# Refining a minibinder against a NifU family protein

The target is a SUF system NifU family protein from Rhodospirillales, involved in iron-sulfur cluster assembly. Its binding site brings together a helix near the N-terminus, cysteine-bearing loops and a largely helical segment toward the C-terminus.

Target sequence: MSETADLYQAIIMDRTKNPRHAGKPPHFNREGHGDNPMCGDRIHVYVADDGTQVHHESRGCAIMIASAELMADAVAGLTADAIAERRKAFEAMVTTGTTNPTLGDLNALSGVSEYRSRIRCATLPWSALTAALEGAK

Starting minibinder, 65 residues: NPSERGGMSREDFKEMFEWAVRLARSNGLSKEEIREFVRKELAPYEDNEEFREPRREMERKYLGE

Computed backbone of the complex, before any changes:
């Protein structure tokens, strides 16, 4: 395993074990949810529009939890249009395995492309975020 | 091919097992910690008879059991 791959695996484990954005926040303007009945993954996403602050309550696999954590960092302060652009880039990256320099630490999930059943775990938090941004206006 | 249908196949289970082991090993977890991490990651499938044999195979291959 290359040193880059080792770094990516460390990022995944750190975010899974030491979440920074877990829990229902005291204030939020939007919320969304997602579940994957095939594996039992469930997530709720909370968005405070001021500064685009995202929190989540997640129950499921390490990939989904790490994705939710990295997503919260990656969308902080972005406009809705910029978030949609980043989601598109993220989904392409996890599907193809080809890293994208604009995604920063999100690239830690590029290896998910080798495990078809895990791609949905990586994308579920983004689906929940999109639901939050589109539904509660 | 079961993996092409989007459901959980025996091969998908083995891939999940392998991924969990590799993630745990790359982060320096002990053999006991790896066993526990893998158990937690595959908990939804713990009582599924379809995956009993694949689980034993992967445990033997990666955990020496």
């Amino acid at each position: 395993m290359s040193e880059t791959a080792d770094l990516y695996q460390a990022i995944i484990m750190d975010r899974t074990k030491n979440p920074r954005h877990a829990g229902k926040p005291p204030h939020f303007n939007r919320e969304g949810h997602g579940d994957n009945p095939m594996c039992g993954d469930r997530i709720h996403v909370y968005v405070a529009d001021d500064g685009t602050q995202v929190h989540h309550e997640s129950r499921g696999c390490a990939i989904m939890i790490a994705s939710a954590e990295l997503m919260a960092d990656a969308v902080a302060g972005l406009t809705a249009d910029a978030i949609a652009e980043r989601r598109k880039a993220f989904e392409a990256m996890v599907t193809t395995g080809t890293t994208n320099p604009t995604l920063g630490d999100l690239n830690a999930l590029s290896g998910v492309s080798e495990y078809r059943s895990r791609i949905r775990c990586a994308t579920l938090p983004w689906s929940a975020l999109t639901a939050a941004l589109e539904g509660a206006k | 091919n079961p993996s092409e249908r989007g459901g959980m196949s025996r091969e998908d289970f083995k891939e999940m097992f392998e991924w969990a082991v590799r993630l745990a090993r790359s982060n320096g977890l002990s053999k006991e910690e790896i066993r526990e991490f893998v158990r937690k990651e595959l908990a939804p499938y713990e009582d599924n008879e379809e995956f009993r044999e694949p689980r034993r195979e992967m445990e033997r291959k990666y955990l020496g059991e």

All structures and outcomes here are predictions from a model, and none has been checked by experiment. Each candidate is made from the best design so far, called the parent, and compared with it. Mutations are always in the binder and carry forward only when a candidate becomes the parent.

## Candidate 1: Arg22Asn + Pro44Ile

Binder Arg22, in helix 1, grazes target Tyr115, and loop residue Pro44 grazes target Cys39. Replacing both is computed to be unfavorable. The candidate cannot be placed reliably on the target, and such faint contacts do not reveal why.

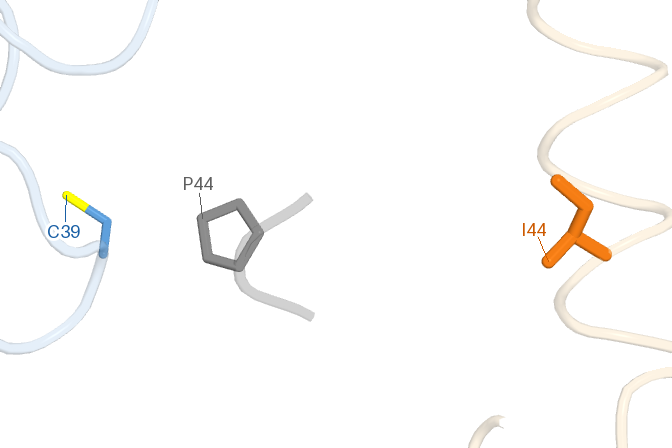
Pro44Ile near target Cys39, overlaid on the parent's pose, with the old side chain gray, the new one orange and the target blue. Dashes in these pictures mark polar contacts in a single prediction; a bond that most other predictions lack is treated as absent in the text.

## Candidate 2: Phe37Tyr

Binder Phe37, in helix 2, rests against target Met13. With tyrosine here, computed binding goes down and the pose becomes uncertain. The added hydroxyl may be hard to accommodate beside a nonpolar methionine in this particular parent.

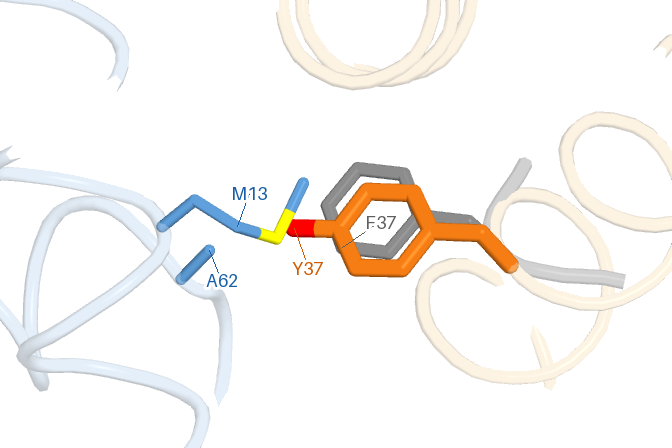
Phe37Tyr beside target Met13 and Ala62.

## Candidate 3: Met16Ala + Leu29Tyr + Phe37Tyr

Binder Met16, in helix 1, lies against target Arg118. Loop residue Leu29 just reaches target Met13, which Phe37 also contacts. The combination outperforms the parent in silico and replaces it.

Ala16 and Tyr37 keep their partners, while Tyr29 settles against Met13 and hydrogen-bonds to target Lys17. Binder Glu15 gains hydrogen bonds to the backbone of target Arg116 and Ser117, and binder Trp19 reaches target Ile12. Since Phe37Tyr alone is unfavorable, the gain probably depends on one or both companion mutations, perhaps through a closer seating of helix 1.

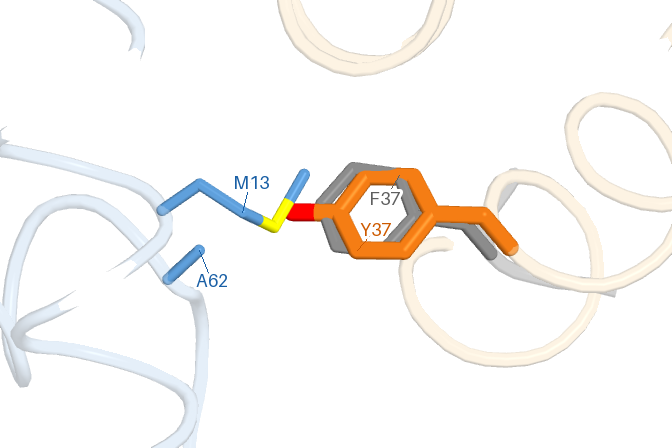
Phe37Tyr with target Met13 and Ala62.

## Candidate 4: Gly7Ser + Glu41Arg

Binder Gly7, in a loop, brushes target Met38. Glu41, in helix 2, contacts target Ala62 and hydrogen-bonds to its backbone. Computed binding falls sharply, leaving no dependable pose. Arginine cannot accept a hydrogen bond as glutamate does, a plausible cause, although Ser7 may contribute.

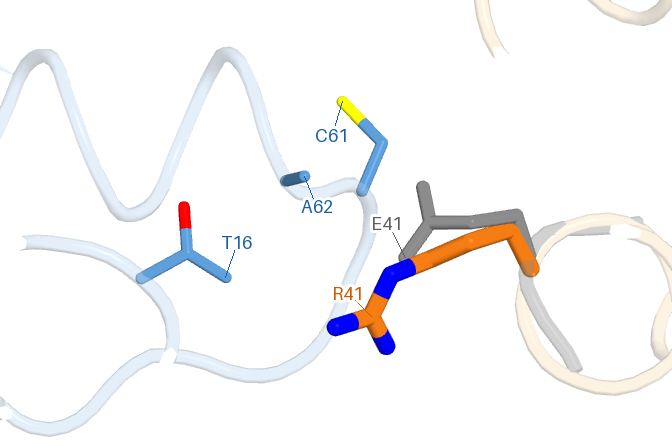
Glu41Arg overlaid on the parent's pose, near target Thr16, Cys61 and Ala62.

## Candidate 5: Gly6Asp + Glu15Gln

Binder Gly6, in a loop, skims target Pro37 and Met38. Glu15, in helix 1, lies against target Tyr115 and hydrogen-bonds to the Arg116 and Ser117 backbone and the Ser117 side chain. The pair is expected to hurt greatly, and the binder's placement becomes unclear. Neutral glutamine may sustain this network less well than a carboxylate, though the effect of Asp6 cannot be separated.

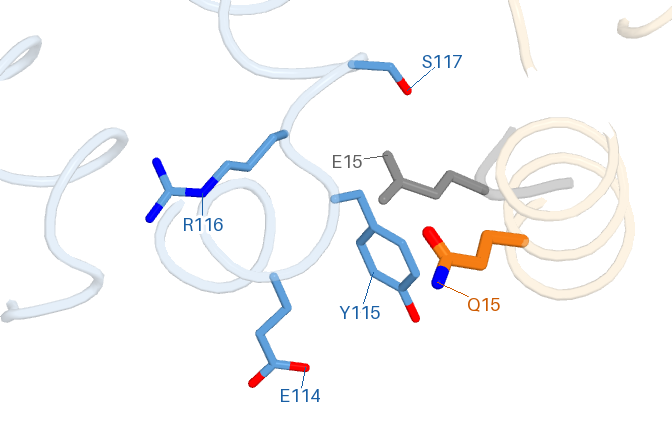
Glu15Gln beside target Tyr115, Arg116 and Ser117.

## Candidate 6: Asp12Asn + Glu15Thr + Glu41Leu

Binder Asp12, in helix 1, touches target Ser117, while Glu15 and Glu41 hydrogen-bond to the target backbone. This candidate underperforms badly in silico, with no convincing complex. It strips acidic groups from both helices, probably sacrificing those bonds and some attraction to target Arg116 and Arg118.

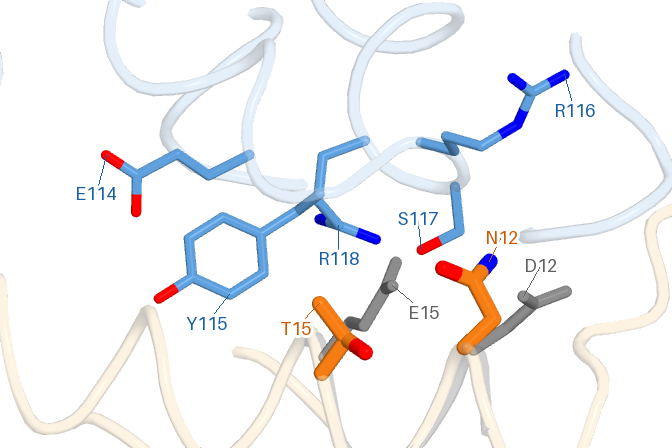
Asp12Asn + Glu15Thr overlaid on the parent's pose, near target Tyr115, Arg116, Ser117 and Arg118.

## Candidate 7: Leu23Met

Binder Leu23, in helix 1, nestles among Gln9, Ile12 and Met13 on the target's N-terminal helix. Methionine is computed to be strongly unfavorable, and no reliable pose emerges. Both residues are hydrophobic and similar in size, which suggests that leucine's branched shape matters here.

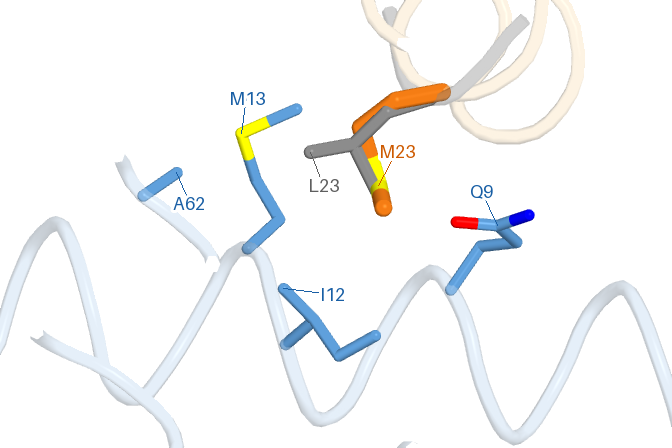
Leu23Met among target Gln9, Ile12 and Met13.

## Candidate 8: Gly6Asn + Val21Ala

Binder Gly6 lightly touches target Pro37 and Met38, while Val21, in helix 1, has no lasting target contact. Computed binding goes up, and this becomes the parent. Neither new residue holds on to the target, so contacts do not explain the gain.

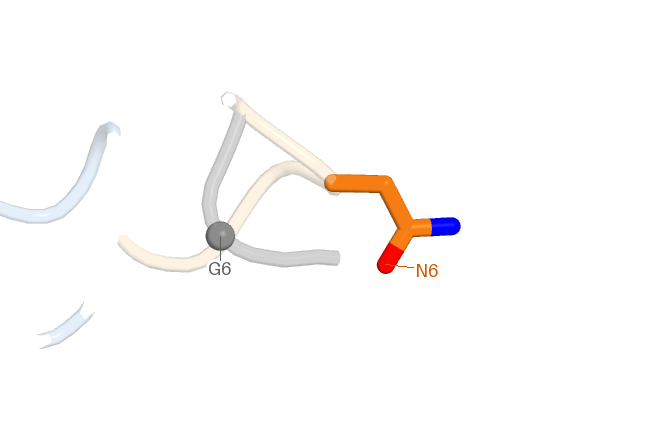
Gly6Asn, with the old binder overlaid on the new pose and no target residue close enough to draw.

## Candidate 9: Glu15Ile + Ala16Val

In this parent, Glu15 contacts target Tyr115 and hydrogen-bonds to Ser117, while binder Ala16 meets target Arg118. The mutations are expected to hurt severely. The pose is unresolved, but isoleucine cannot supply the side-chain hydrogen bonds, and adjacent beta-branched residues may also destabilize helix 1.

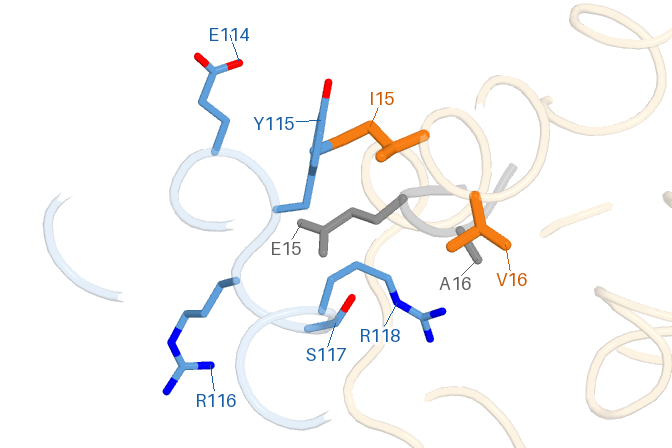
Glu15Ile + Ala16Val beside target Tyr115, Ser117 and Arg118.

## Candidate 10: Glu15Arg

Binder Glu15, the partner of target Tyr115 and Ser117, now changes alone. Computed binding drops steeply, and the binder has no clear placement. A long, positive hydrogen-bond donor is probably ill suited to a spot that offers backbone NH groups and is flanked by target arginines.

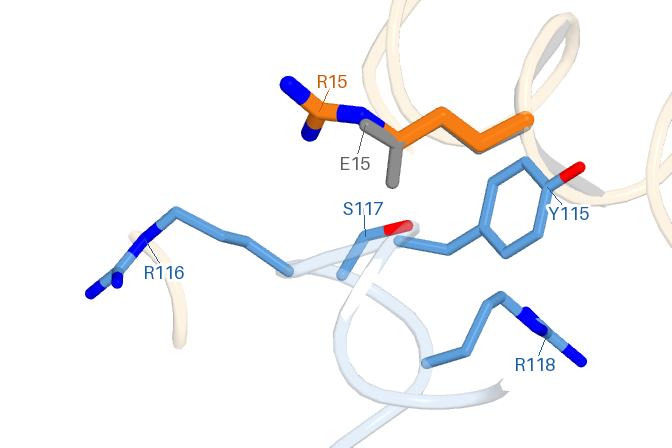
Glu15Arg overlaid on the parent's pose, near target Tyr115, Arg116, Ser117 and Arg118.

## Candidate 11: Phe13Tyr + Glu46Ala

Neither binder Phe13, in helix 1, nor loop residue Glu46 touches the target consistently. The pair is computed to be favorable and passes into the new parent. Tyr13 and Ala46 also lack stable target contacts, so any benefit is presumably indirect, perhaps through the binder's own fold.

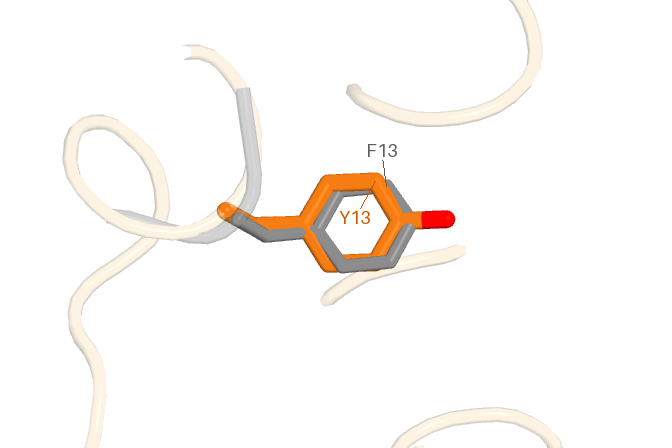
Phe13Tyr, with no target residue near enough to show.

## Candidate 12: Glu18Lys

Binder Glu18, in helix 1, leans on target Tyr115 and hydrogen-bonds to it. The charge reversal underperforms by a wide margin in silico and yields no trustworthy pose. Lysine cannot accept a hydrogen bond from the tyrosine hydroxyl, and its charge may be unwelcome near the target's arginines.

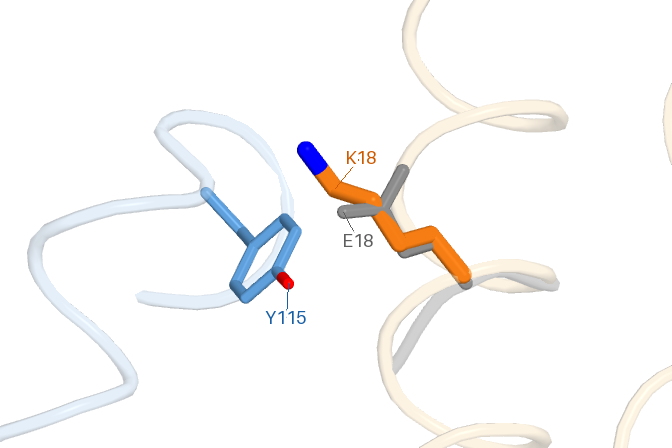
Glu18Lys overlaid on the parent's pose, beside target Tyr115.

## Candidate 13: Met8Trp + Leu23Ser + Tyr29Trp

Binder Met8, in a loop, brushes target Met38, Cys39 and Arg118. Leu23 sits among target Gln9, Ile12 and Met13, and binder Tyr29 also covers Met13. The set is computed to be highly unfavorable, with the pose left in doubt. Small, polar serine probably leaves leucine's space unfilled, though either tryptophan could add to the loss.

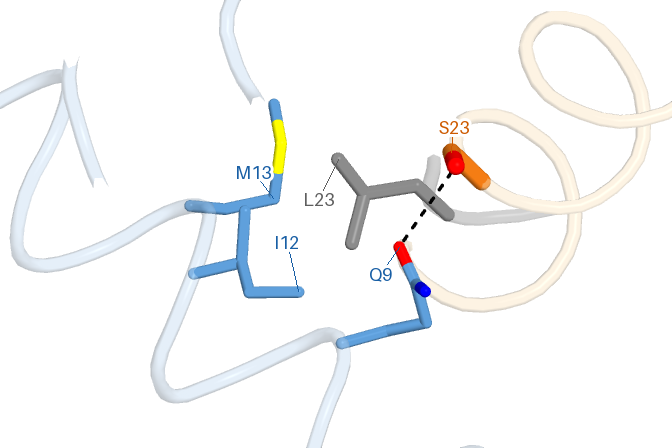
Leu23Ser among target Gln9, Ile12 and Met13.

## Candidate 14: Asn27Val + Pro44Ile

Binder Asn27, in helix 1, hydrogen-bonds to the backbone of target Gln9 and touches Met13. Binder Pro44 now has no persistent target contact. Computed binding goes down.

Val27 keeps the Met13 contact but loses the hydrogen bond. Ile44 meets target Cys39, and binder Trp19 reaches target Gly111. The added packing apparently fails to offset the loss of that bond or of proline's rigidity.

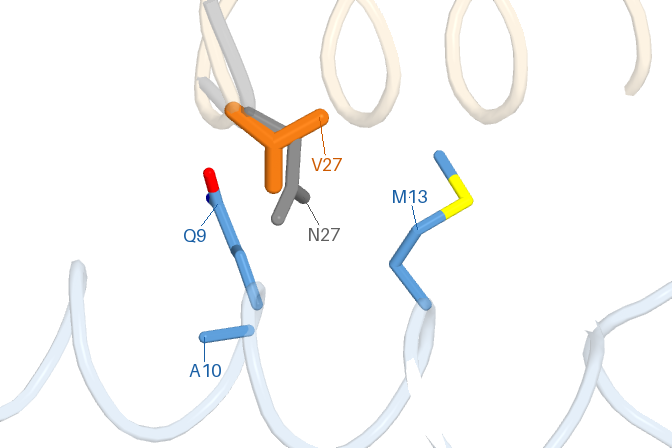
Asn27Val beside target Gln9, Ala10 and Met13.

## Candidate 15: Glu18Ala + Pro44Ile

Binder Glu18 hydrogen-bonds to target Tyr115, while Pro44 lacks a regular partner. This pair is expected to hurt. Ala18 still touches Tyr115 without bonding to it, Ile44 only grazes target Cys39 and Gly40, and binder Glu41 loses its packing against target Ala62. The missing bond may matter, but Pro44Ile, present in three unfavorable candidates and never tested alone, is also suspect.

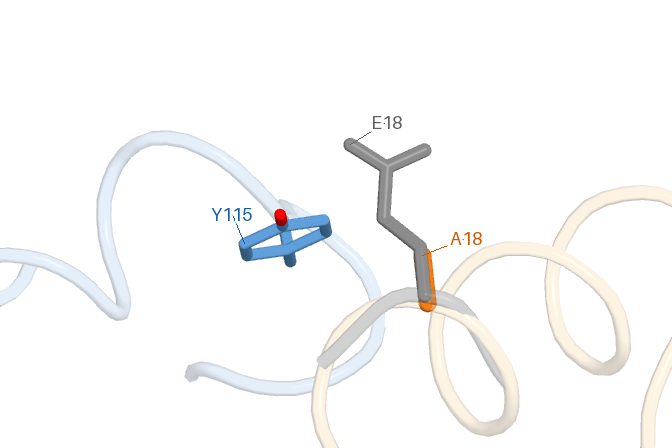
Glu18Ala beside target Tyr115.

## Candidate 16: Tyr37Trp

Binder Tyr37 rests on target Met13. Tryptophan is expected to help, and this candidate becomes the parent. Trp37 spans target Met13 and Ala62, while binder Glu41 gains contact with target Cys61. The larger ring likely fills more of the space between these parts of the site.

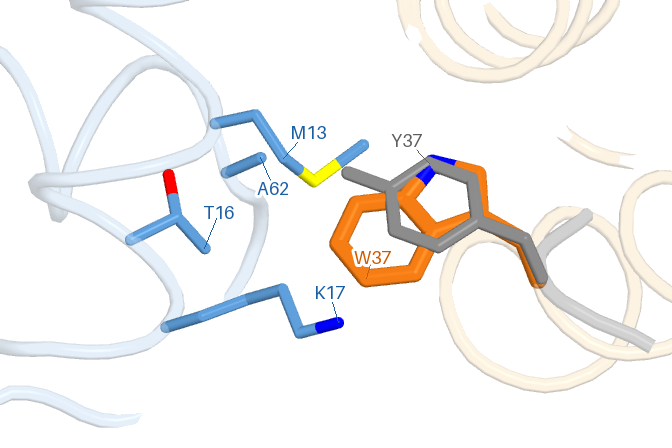
Tyr37Trp among target Met13, Thr16, Lys17 and Ala62.

## Candidate 17: Ala16Lys

Binder Ala16 sits against target Arg118. With lysine, computed binding plunges and the complex is poorly defined. Since the similarly long methionine fits here in the starting design, repulsion from Arg118 is a likelier cause than size alone.

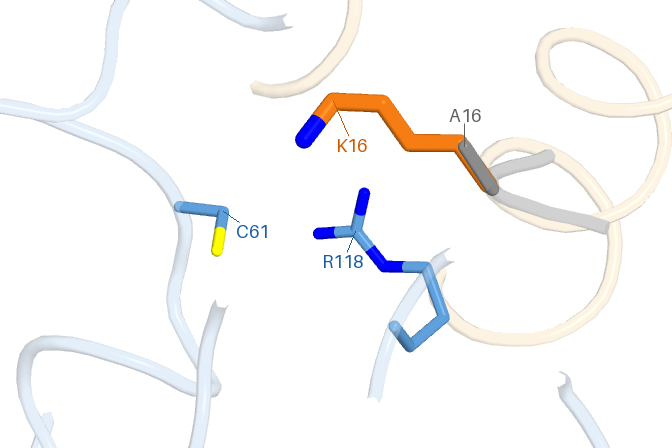
Ala16Lys near target Cys61 and Arg118.

## Candidate 18: Glu15Lys + Leu23Ile + Ser26Tyr

Binder Glu15 hydrogen-bonds to target Arg116 and Ser117. Further along helix 1, Leu23 contacts target Gln9, Ile12 and Met13, and binder Ser26 touches Gln9. The candidate underperforms heavily in silico and finds no settled pose. Reversed charge at position 15 and altered shape at 23 both echo earlier losses, but their effects cannot be separated from that of Tyr26.

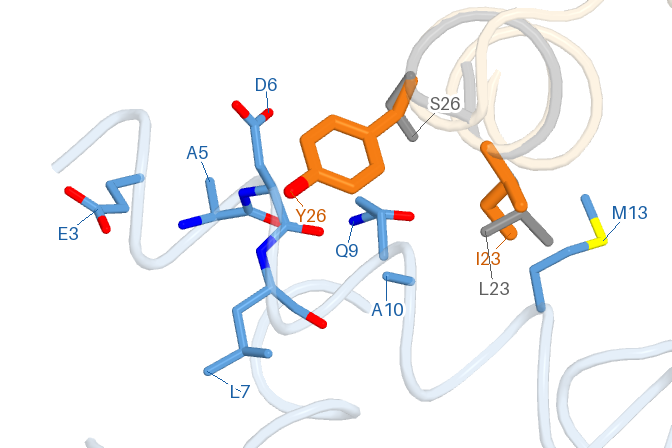
Leu23Ile + Ser26Tyr overlaid on the parent's pose, near target Asp6, Gln9, Ala10 and Met13.

## The final design

Candidate 16 is the best overall. Its computed binding is far above that of the start, and its interface is predicted with confidence. It carries Gly6Asn + Phe13Tyr + Met16Ala + Val21Ala + Leu29Tyr + Phe37Trp + Glu46Ala.

Final sequence: NPSERNGMSREDYKEAFEWAARLARSNGYSKEEIREWVRKELAPYADNEEFREPRREMERKYLGE

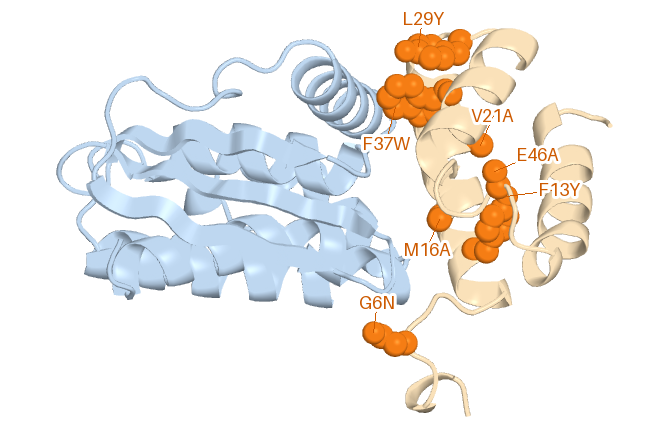
The final complex, with the target pale blue, the binder pale orange and side chains that differ from the start as orange spheres.

## What this target wants from a binder

The predictions favor close-fitting hydrophobic cover over target Ile12, Met13 and Ala62, with leucine at binder position 23 and a large aromatic, preferably tryptophan, at 37. Binder Asn27 and Tyr29 edge this patch, touching Met13 while hydrogen-bonding to the target's Gln9 backbone and Lys17, respectively. Binder Trp19, never varied, bridges target Ile12, Ile63 and Tyr115.

Opposite target Tyr115 through Arg118, the predictions favor acidic hydrogen-bond acceptors, binder Glu15 and Glu18, with a small neutral residue such as alanine at 16. Near the target's cysteines, binder Glu41 and Tyr45 bond to the backbone of Ala62 and Cys39, although neither contribution is isolated.

The clearest things to avoid are positive charge at binder positions 15, 16 and 18 and replacement of Leu23, even by methionine. Replacing Glu41, Asn27 or Pro44 is also disfavored, on evidence from combinations only. Positions outside the interface can raise computed binding too, for reasons the contacts leave unexplained.